Scientist: This site on a bacterial rubrerythrin diiron-binding domain is largely helical, with acidic side chains mixed among basic ones and small hydrophobic patches. How does a nanobody hold such a polar surface, when every group it buries must give up water?

The target sequence is: MKLCTASETISFIRGLEEKAAAFYESLAGRFPAKKDIFLGFANENVKYVKQVRMAYQSVITDAIEGCFAFDLNPDDFAFETDLPPDASLAQAAAKALEVEDAILSCYSKGAEQSGALLADVPRNFKMIVKKRQNRLEVLRSMK

The starting nanobody is: DVQLQASGGGSVQAGGSLRLSCVASQNLSDLLGMGWYRQVPGSQRERVALIRGESPYYAGSVEGRFTISRDNAKNSIYLQMNNLKPEDSAVYYCRAFYLTEYWGQGTQVTVSS

Structure prediction before any mutation:
Amino acid sequence: MKLCTASETISFIRGLEEKAAAFYESLAGRFPAKKDIFLGFANENVKYVKQVRMAYQSVITDAIEGCFAFDLNPDDFAFETDLPPDASLAQAAAKALEVEDAILSCYSKGAEQSGALLADVPRNFKMIVKKRQNRLEVLRSMK
Amino acid sequence: DVQLQASGGGSVQAGGSLRLSCVASQNLSDLLGMGWYRQVPGSQRERVALIRGESPYYAGSVEGRFTISRDNAKNSIYLQMNNLKPEDSAVYYCRAFYLTEYWGQGTQVTVSS
Repeated sequence: MKLCTASETISFIRGLEEKAAAFYESLAGRFPAKKDIFLGFANENVKYVKQVRMAYQSVITDAIEGCFAFDLNPDDFAFETDLPPDASLAQAAAKALEVEDAILSCYSKGAEQSGALLADVPRNFKMIVKKRQNRLEVLRSMK
Repeated sequence: DVQLQASGGGSVQAGGSLRLSCVASQNLSDLLGMGWYRQVPGSQRERVALIRGESPYYAGSVEGRFTISRDNAKNSIYLQMNNLKPEDSAVYYCRAFYLTEYWGQGTQVTVSS
């Protein structure tokens, strides 16, 4: 199923962020020495969802709801969060980097597709990609 | 800027096998998401297989028959295609999701009945 409208795309991105947040919450439980870091990541995901929603709400009209502003295939951004019960921190970080790659790819593709009509939306997508680079550096240090 | 070179296409009878290769100009440790897509004339490109790090994902129509793999030492991904069917005939493209998307040249796969 292809995502064409801003509303469909925002809903899909929220789902990716929520799935990743749940994953980070589980990592916080599994790796107490890194608890605050992983809970921090989960909380950042919640903030990004709010940021995206607010940017969308600032430009929403009936014309926007009927507009094919996007051309995203959810299959391009699939990820799984499964880990073996005995996974090391390094293995958990490697999985987290896979999750982050999927989400960053979605934001980057969304930013490329959306036009001036969605003004703040593509700008916010690019900003989230940029802010998220610090998270990647932290995760790479754990591998 | 990432450049991708796809190869390994050809003609094969139904039930046969082919192996596609895609060589990247950049170290694949920085290219976490890569995949294979296919297109028949008049249709959109569809995902066949995607690999993120070590984790593969497949379209339902090819699961169990196709295997995507990654060799970071050779900057390559591969698609092993077994038990090929005429409906697998298409131009196959490799794709990388390194912060933006990059596409390789297509390689034709033709499966005759």

Colleague: It has to replace that water with hydrogen bonds and salt bridges while covering exposed carbon. All structures and outcomes here are computed predictions, plausible but not measured. Numbering runs sequentially along each chain, with no antibody scheme. Each round edits the best design so far, the template.

Scientist: The first round is S29E/L31F, in CDR1, where neither residue touches the target steadily. Is this variant a poorer binder than the start?

Colleague: No, it is predicted to bind better, and it becomes the template. E29 forms a salt bridge with target R140, and F31 rests against target L97, E98 and D101. Binder D30 also pairs with target K143, though binder E54 loses a backbone hydrogen bond. Either edit could help by engaging an idle part of the loop.

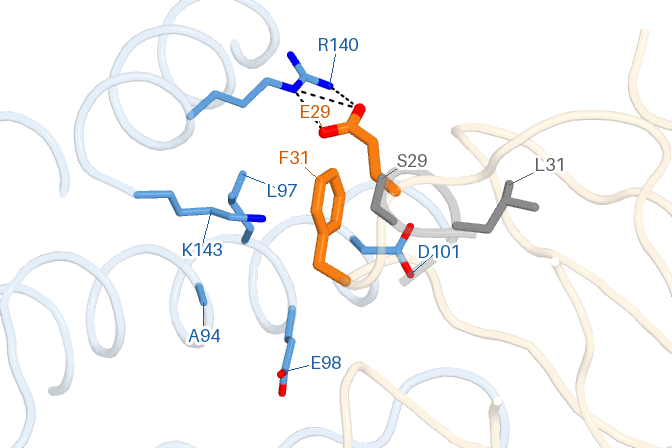
S29E/L31F near target L97, E98, D101 and R140, with old side chains gray, new ones orange and target residues blue. These views use one predicted model apiece and draw its polar contacts as dashes; only those that persist from model to model count as bonds in the text.

Scientist: Take S55L/Y98F. S55 in CDR2 hydrogen-bonds to target K95, and Y98 in CDR3 grazes target D101. Which binds more tightly, variant or template?

Colleague: The template, by a wide predicted margin. The variant has no reliable placement on the target. Both edits remove a hydroxyl, so lost polar contact may be responsible, but neither is tested alone.

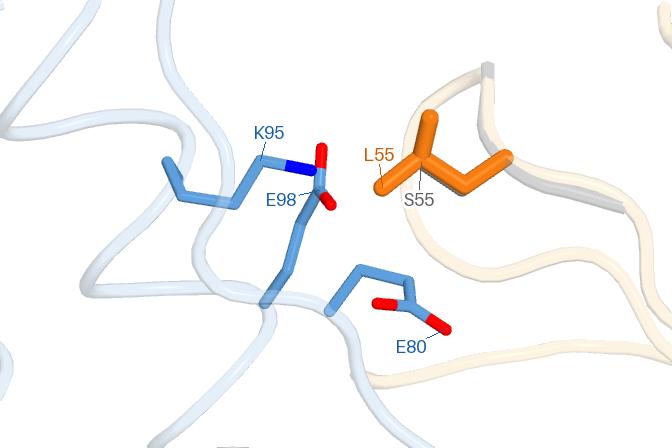
S55L beside target E80, K95 and E98.

Scientist: Consider R52N/F97G. R52 in CDR2 bridges to target D101, hydrogen-bonds to the backbone of target D76 and A78, and lies against target E98 and A102. F97 in CDR3 rests on target S105. Is this likely to hurt?

Colleague: Yes, predicted binding suffers badly, and no convincing complex emerges. Asparagine lacks arginine's reach and charge, while glycine removes the ring entirely. Either loss could suffice.

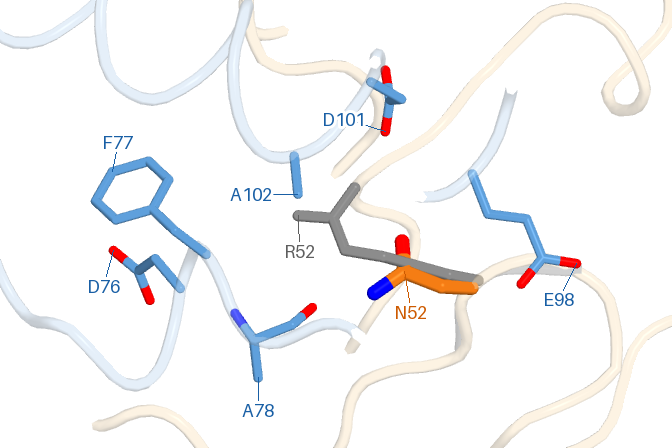
R52N among target D76, A78, E98 and D101.

Scientist: E29Y/R52F puts rings in place of E29, which pairs with target R140, and R52, which pairs with target D101. A gain or a loss?

Colleague: A large predicted loss, with the binding position left uncertain. Phenylalanine offers no hydrogen bonds to the oxygens around position 52, which is a plausible cause, although E29's salt bridge is sacrificed too.

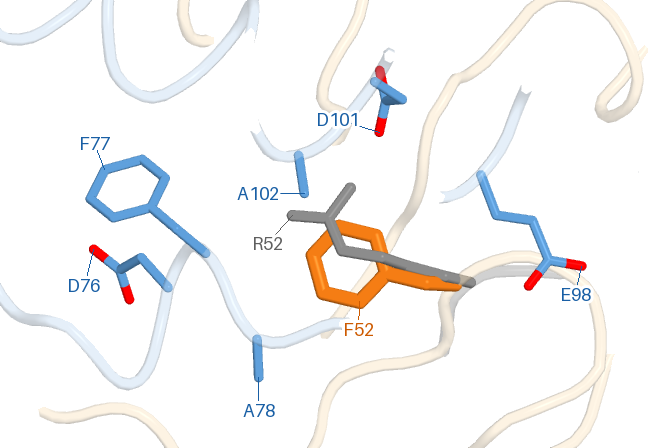
R52F among target D76, A78, E98 and D101.

Scientist: E54Q/Y57R lies in CDR2. E54 brushes target E98, while Y57 covers target A78, F79 and E80 and hydrogen-bonds to that glutamate's backbone. Would the variant lose grip?

Colleague: Yes, its modelled grip loosens greatly. Q54 still only brushes target E98. R57 makes a salt bridge with target E80, but the ring's packing is gone, and binder R52 loses its bond to target A78. The new charge pair apparently cannot cover those losses.

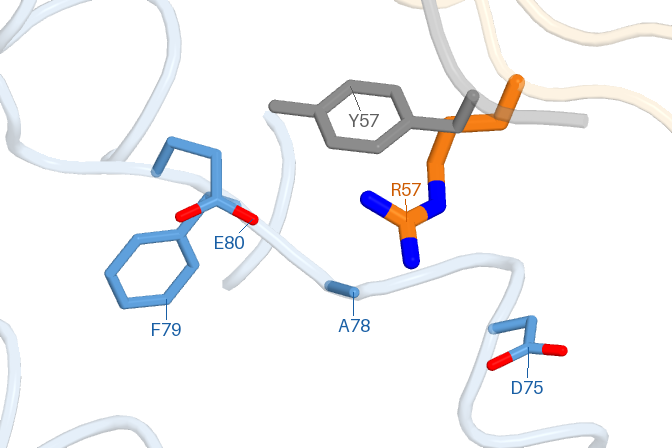
Y57R beside target A78, F79 and E80.

Scientist: In L50K/L99H, L50 in CDR2 lightly contacts target D75 and D76, and L99 in CDR3 skims target L104, S108 and Q133. How does binding compare afterwards?

Colleague: It is computed to be far worse, without a dependable pose. Such faint contacts don't explain the result. Perhaps the leucines support the nanobody's own shape in ways polar replacements cannot.

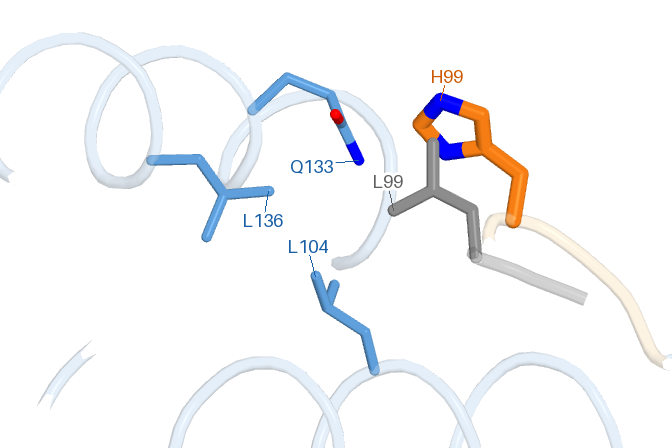
L99H near target L104, Q133 and L136.

Scientist: What about Y57R alone, replacing the ring that lies over target A78, F79 and E80? Is that a poorer binder?

Colleague: Yes, it is predicted to be poorer, though less severely than with E54Q. R57 touches target A78 and bridges to E80, but loses the F79 contact and the backbone hydrogen bond. This stretch seems to prefer tyrosine's broad face to a complementary charge.

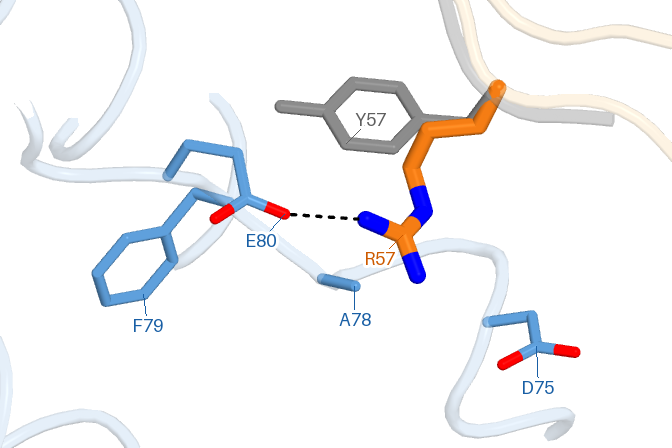
Y57R with target D75, A78, F79 and E80.

Scientist: F31K replaces the CDR1 ring lying against target L97, E98 and D101. Which binds more tightly?

Colleague: The template is expected to. K31 only grazes target D101, forming no salt bridge despite the acids nearby. In this template, the ring's nonpolar packing probably matters more than an opposite charge.

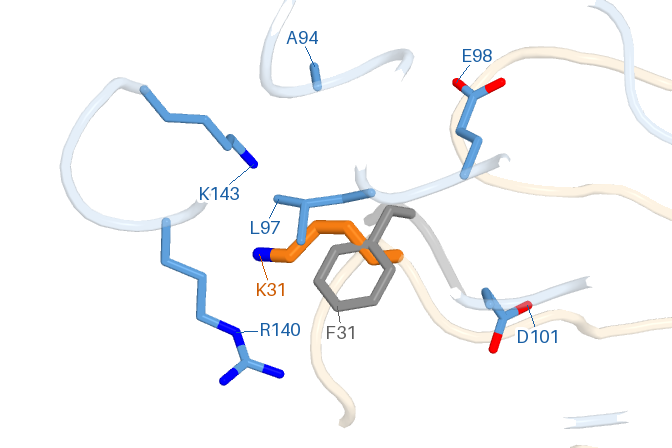
F31K near target L97, E98 and D101.

Scientist: G53 in CDR2 has only a slight contact with target E98. Is G53R likely to hurt?

Colleague: Yes, heavily, in the prediction, and the nanobody finds no clear seat. There may be no room for a side chain, or the loop may need a backbone shape that glycine adopts easily.

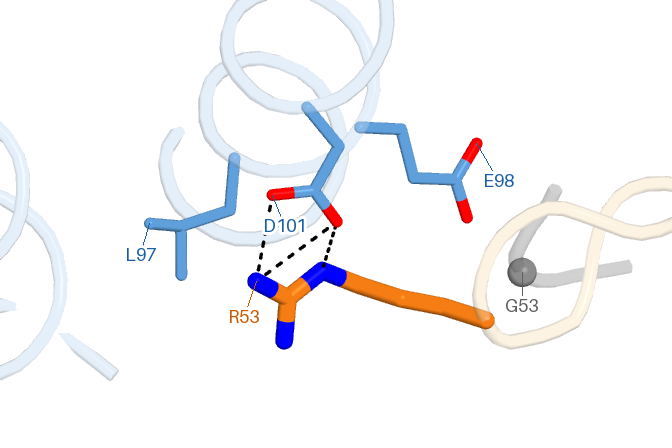
G53R near target L97, E98 and D101.

Scientist: F97L/L99I is in CDR3, where F97 leans on target S105 and L99 skims target L104, S108 and Q133. Gain or loss?

Colleague: A large loss, as modelled. I99 reaches target V129, but L97 of the binder only brushes target D76, D101 and S105. Leucine may fill the ring's space poorly, though isoleucine's branching could also disturb the loop.

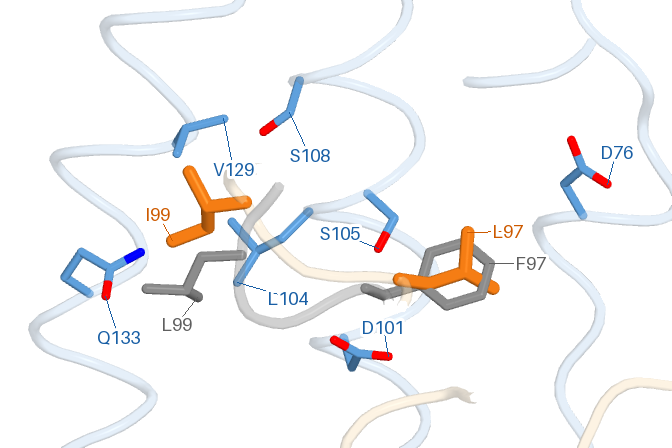
F97L/L99I facing target D76, D101, S105 and V129.

Scientist: G53K/T100K adds lysines where G53 grazes target E98 and T100 in CDR3 grazes target E112. Would the grip weaken?

Colleague: Yes, the predicted grip is far weaker, with no trustworthy pose. Nearby acids evidently don't guarantee a place for lysine. Crowding at position 53 would fit the arginine result, but T100K may contribute.

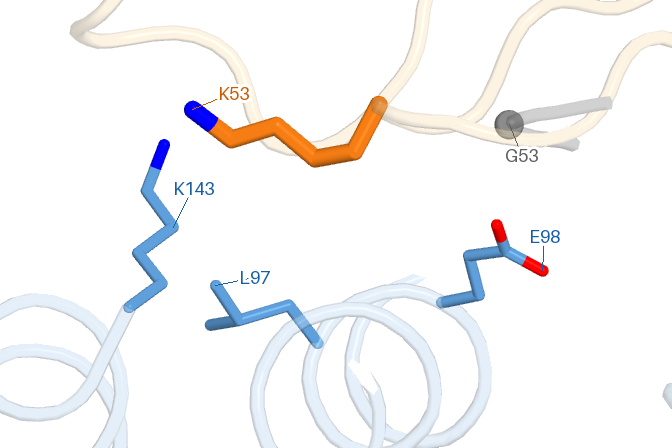
G53K near target L97, E98 and K143.

Scientist: E29D/G53S shortens the acid paired with target R140 and adds a small side chain near target E98. How does binding compare?

Colleague: It is predicted to be much worse, again without a settled complex. Serine may already be too much at position 53, or aspartate may fall short of the arginine.

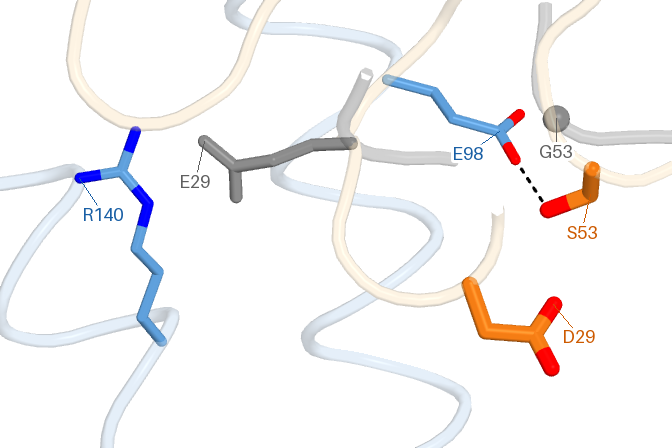
E29D/G53S with target E98 and R140.

Scientist: In L32K/R95A, L32 in CDR1 just reaches target D101, and R95 in CDR3 forms a salt bridge with target D76. Is this a poorer binder?

Colleague: No, it is predicted to be about equivalent, so the template stays. A95 makes no steady contact, K32 sits near the like charge of target R140, and framework Q44 loses its bond to target K2. The contacts don't explain this tolerance, but R95's bridge appears dispensable in this combination.

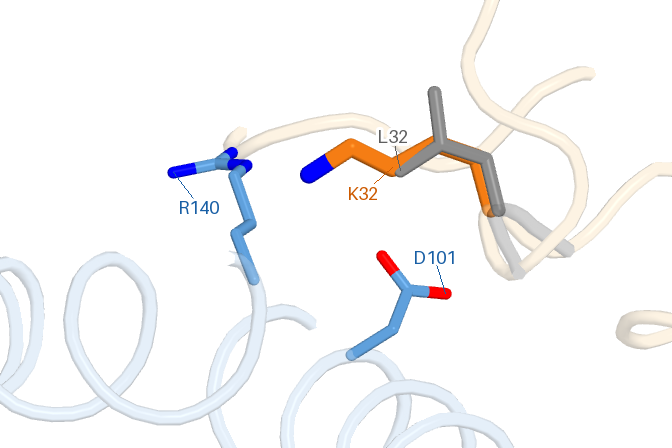
L32K near target D101 and R140.

Scientist: F97W enlarges the CDR3 ring resting on target S105. Which binds more tightly?

Colleague: The template, by far, in the prediction. The variant cannot be placed with confidence. Together with the glycine and leucine variants, this suggests a space sized for phenylalanine, though only tryptophan is tested alone.

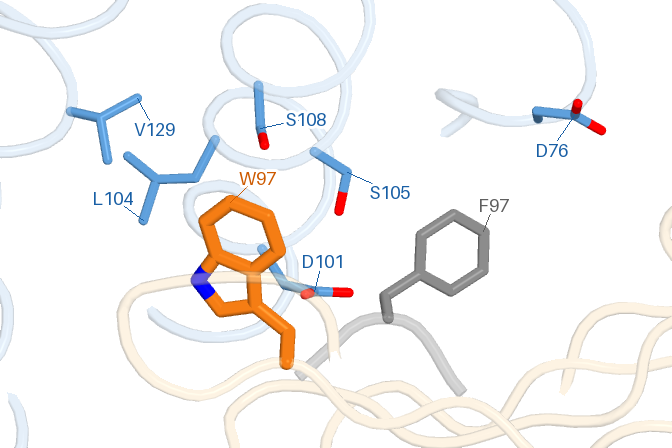
F97W among target D101, L104, S105 and S108.

Scientist: S55T adds a methyl to the CDR2 serine that hydrogen-bonds to target K95. Is it likely to hurt?

Colleague: No, it is expected to help, and the variant becomes the template. T55 keeps that bond and adds packing against target E80. Threonine probably suits because it adds carbon while retaining the hydroxyl that leucine lacks.

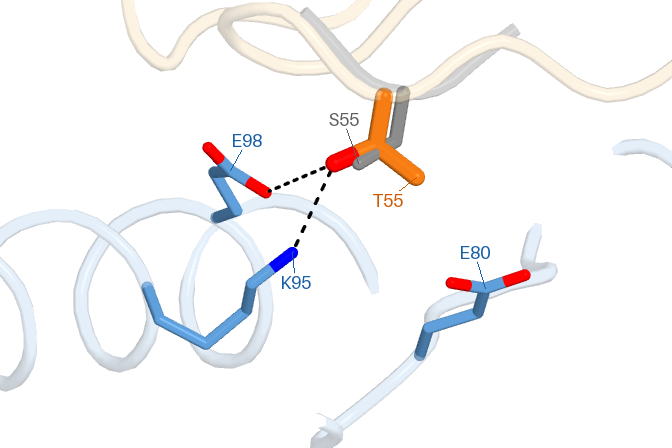
S55T beside target E80, K95 and E98.

Scientist: L28I/D30R is in CDR1. L28 has no steady target contact, and D30 pairs with target K143. Gain or loss?

Colleague: A predicted gain, and both edits are kept. I28 still makes no steady contact, while R30's backbone hydrogen-bonds to target R140. L32 now packs against target L97, D101 and L136, as E29 loses its bridge and F31 leaves target L97 and E98. The loop seems to settle differently, and neither edit can take the credit alone.

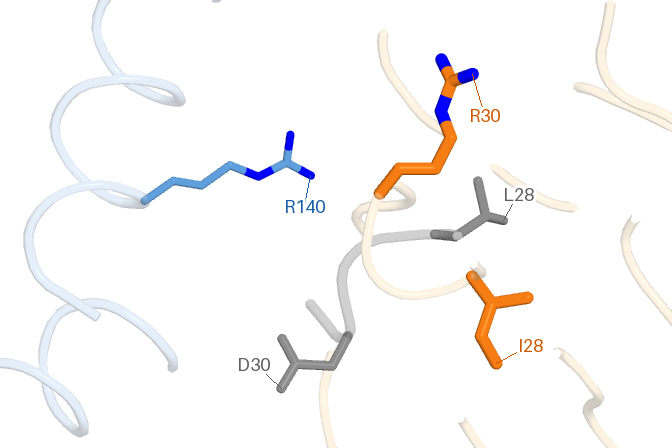
L28I/D30R near target R140.

Scientist: Which design is best overall?

Colleague: That one, carrying L28I/S29E/D30R/L31F/S55T. It has a confident modelled interface and is predicted to bind far better than the start.

Its sequence is: DVQLQASGGGSVQAGGSLRLSCVASQNIERFLGMGWYRQVPGSQRERVALIRGETPYYAGSVEGRFTISRDNAKNSIYLQMNNLKPEDSAVYYCRAFYLTEYWGQGTQVTVSS

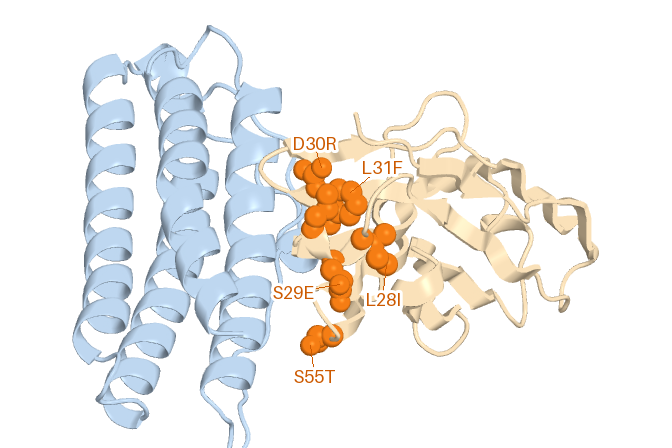
The final complex, with the target pale blue, the binder pale orange and the side chains that differ from the start as orange spheres.

Scientist: So what does this target want from a binder?

Colleague: The predictions favor a precisely fitted CDR2. That means arginine at 52 for target D101 and the neighboring backbone oxygens, glycine at 53, threonine's small hydroxyl-bearing side chain at 55, and tyrosine at 57 over target F79 and E80.

In CDR3 they favor phenylalanine at 97 against target L104, S105 and S108, with binder Y98 and L99 packing alongside. Framework R47 and CDR3 E101 pair with target D76 and K109, respectively, though neither is tested.

CDR1 is more adaptable, but seems to benefit from hydrophobic cover on target L97, first from F31 and finally from L32, and from a polar contact with target R140. Avoid resizing the ring at 97, adding a side chain at 53, or trading well-packed rings for positive charges merely because an acid lies nearby.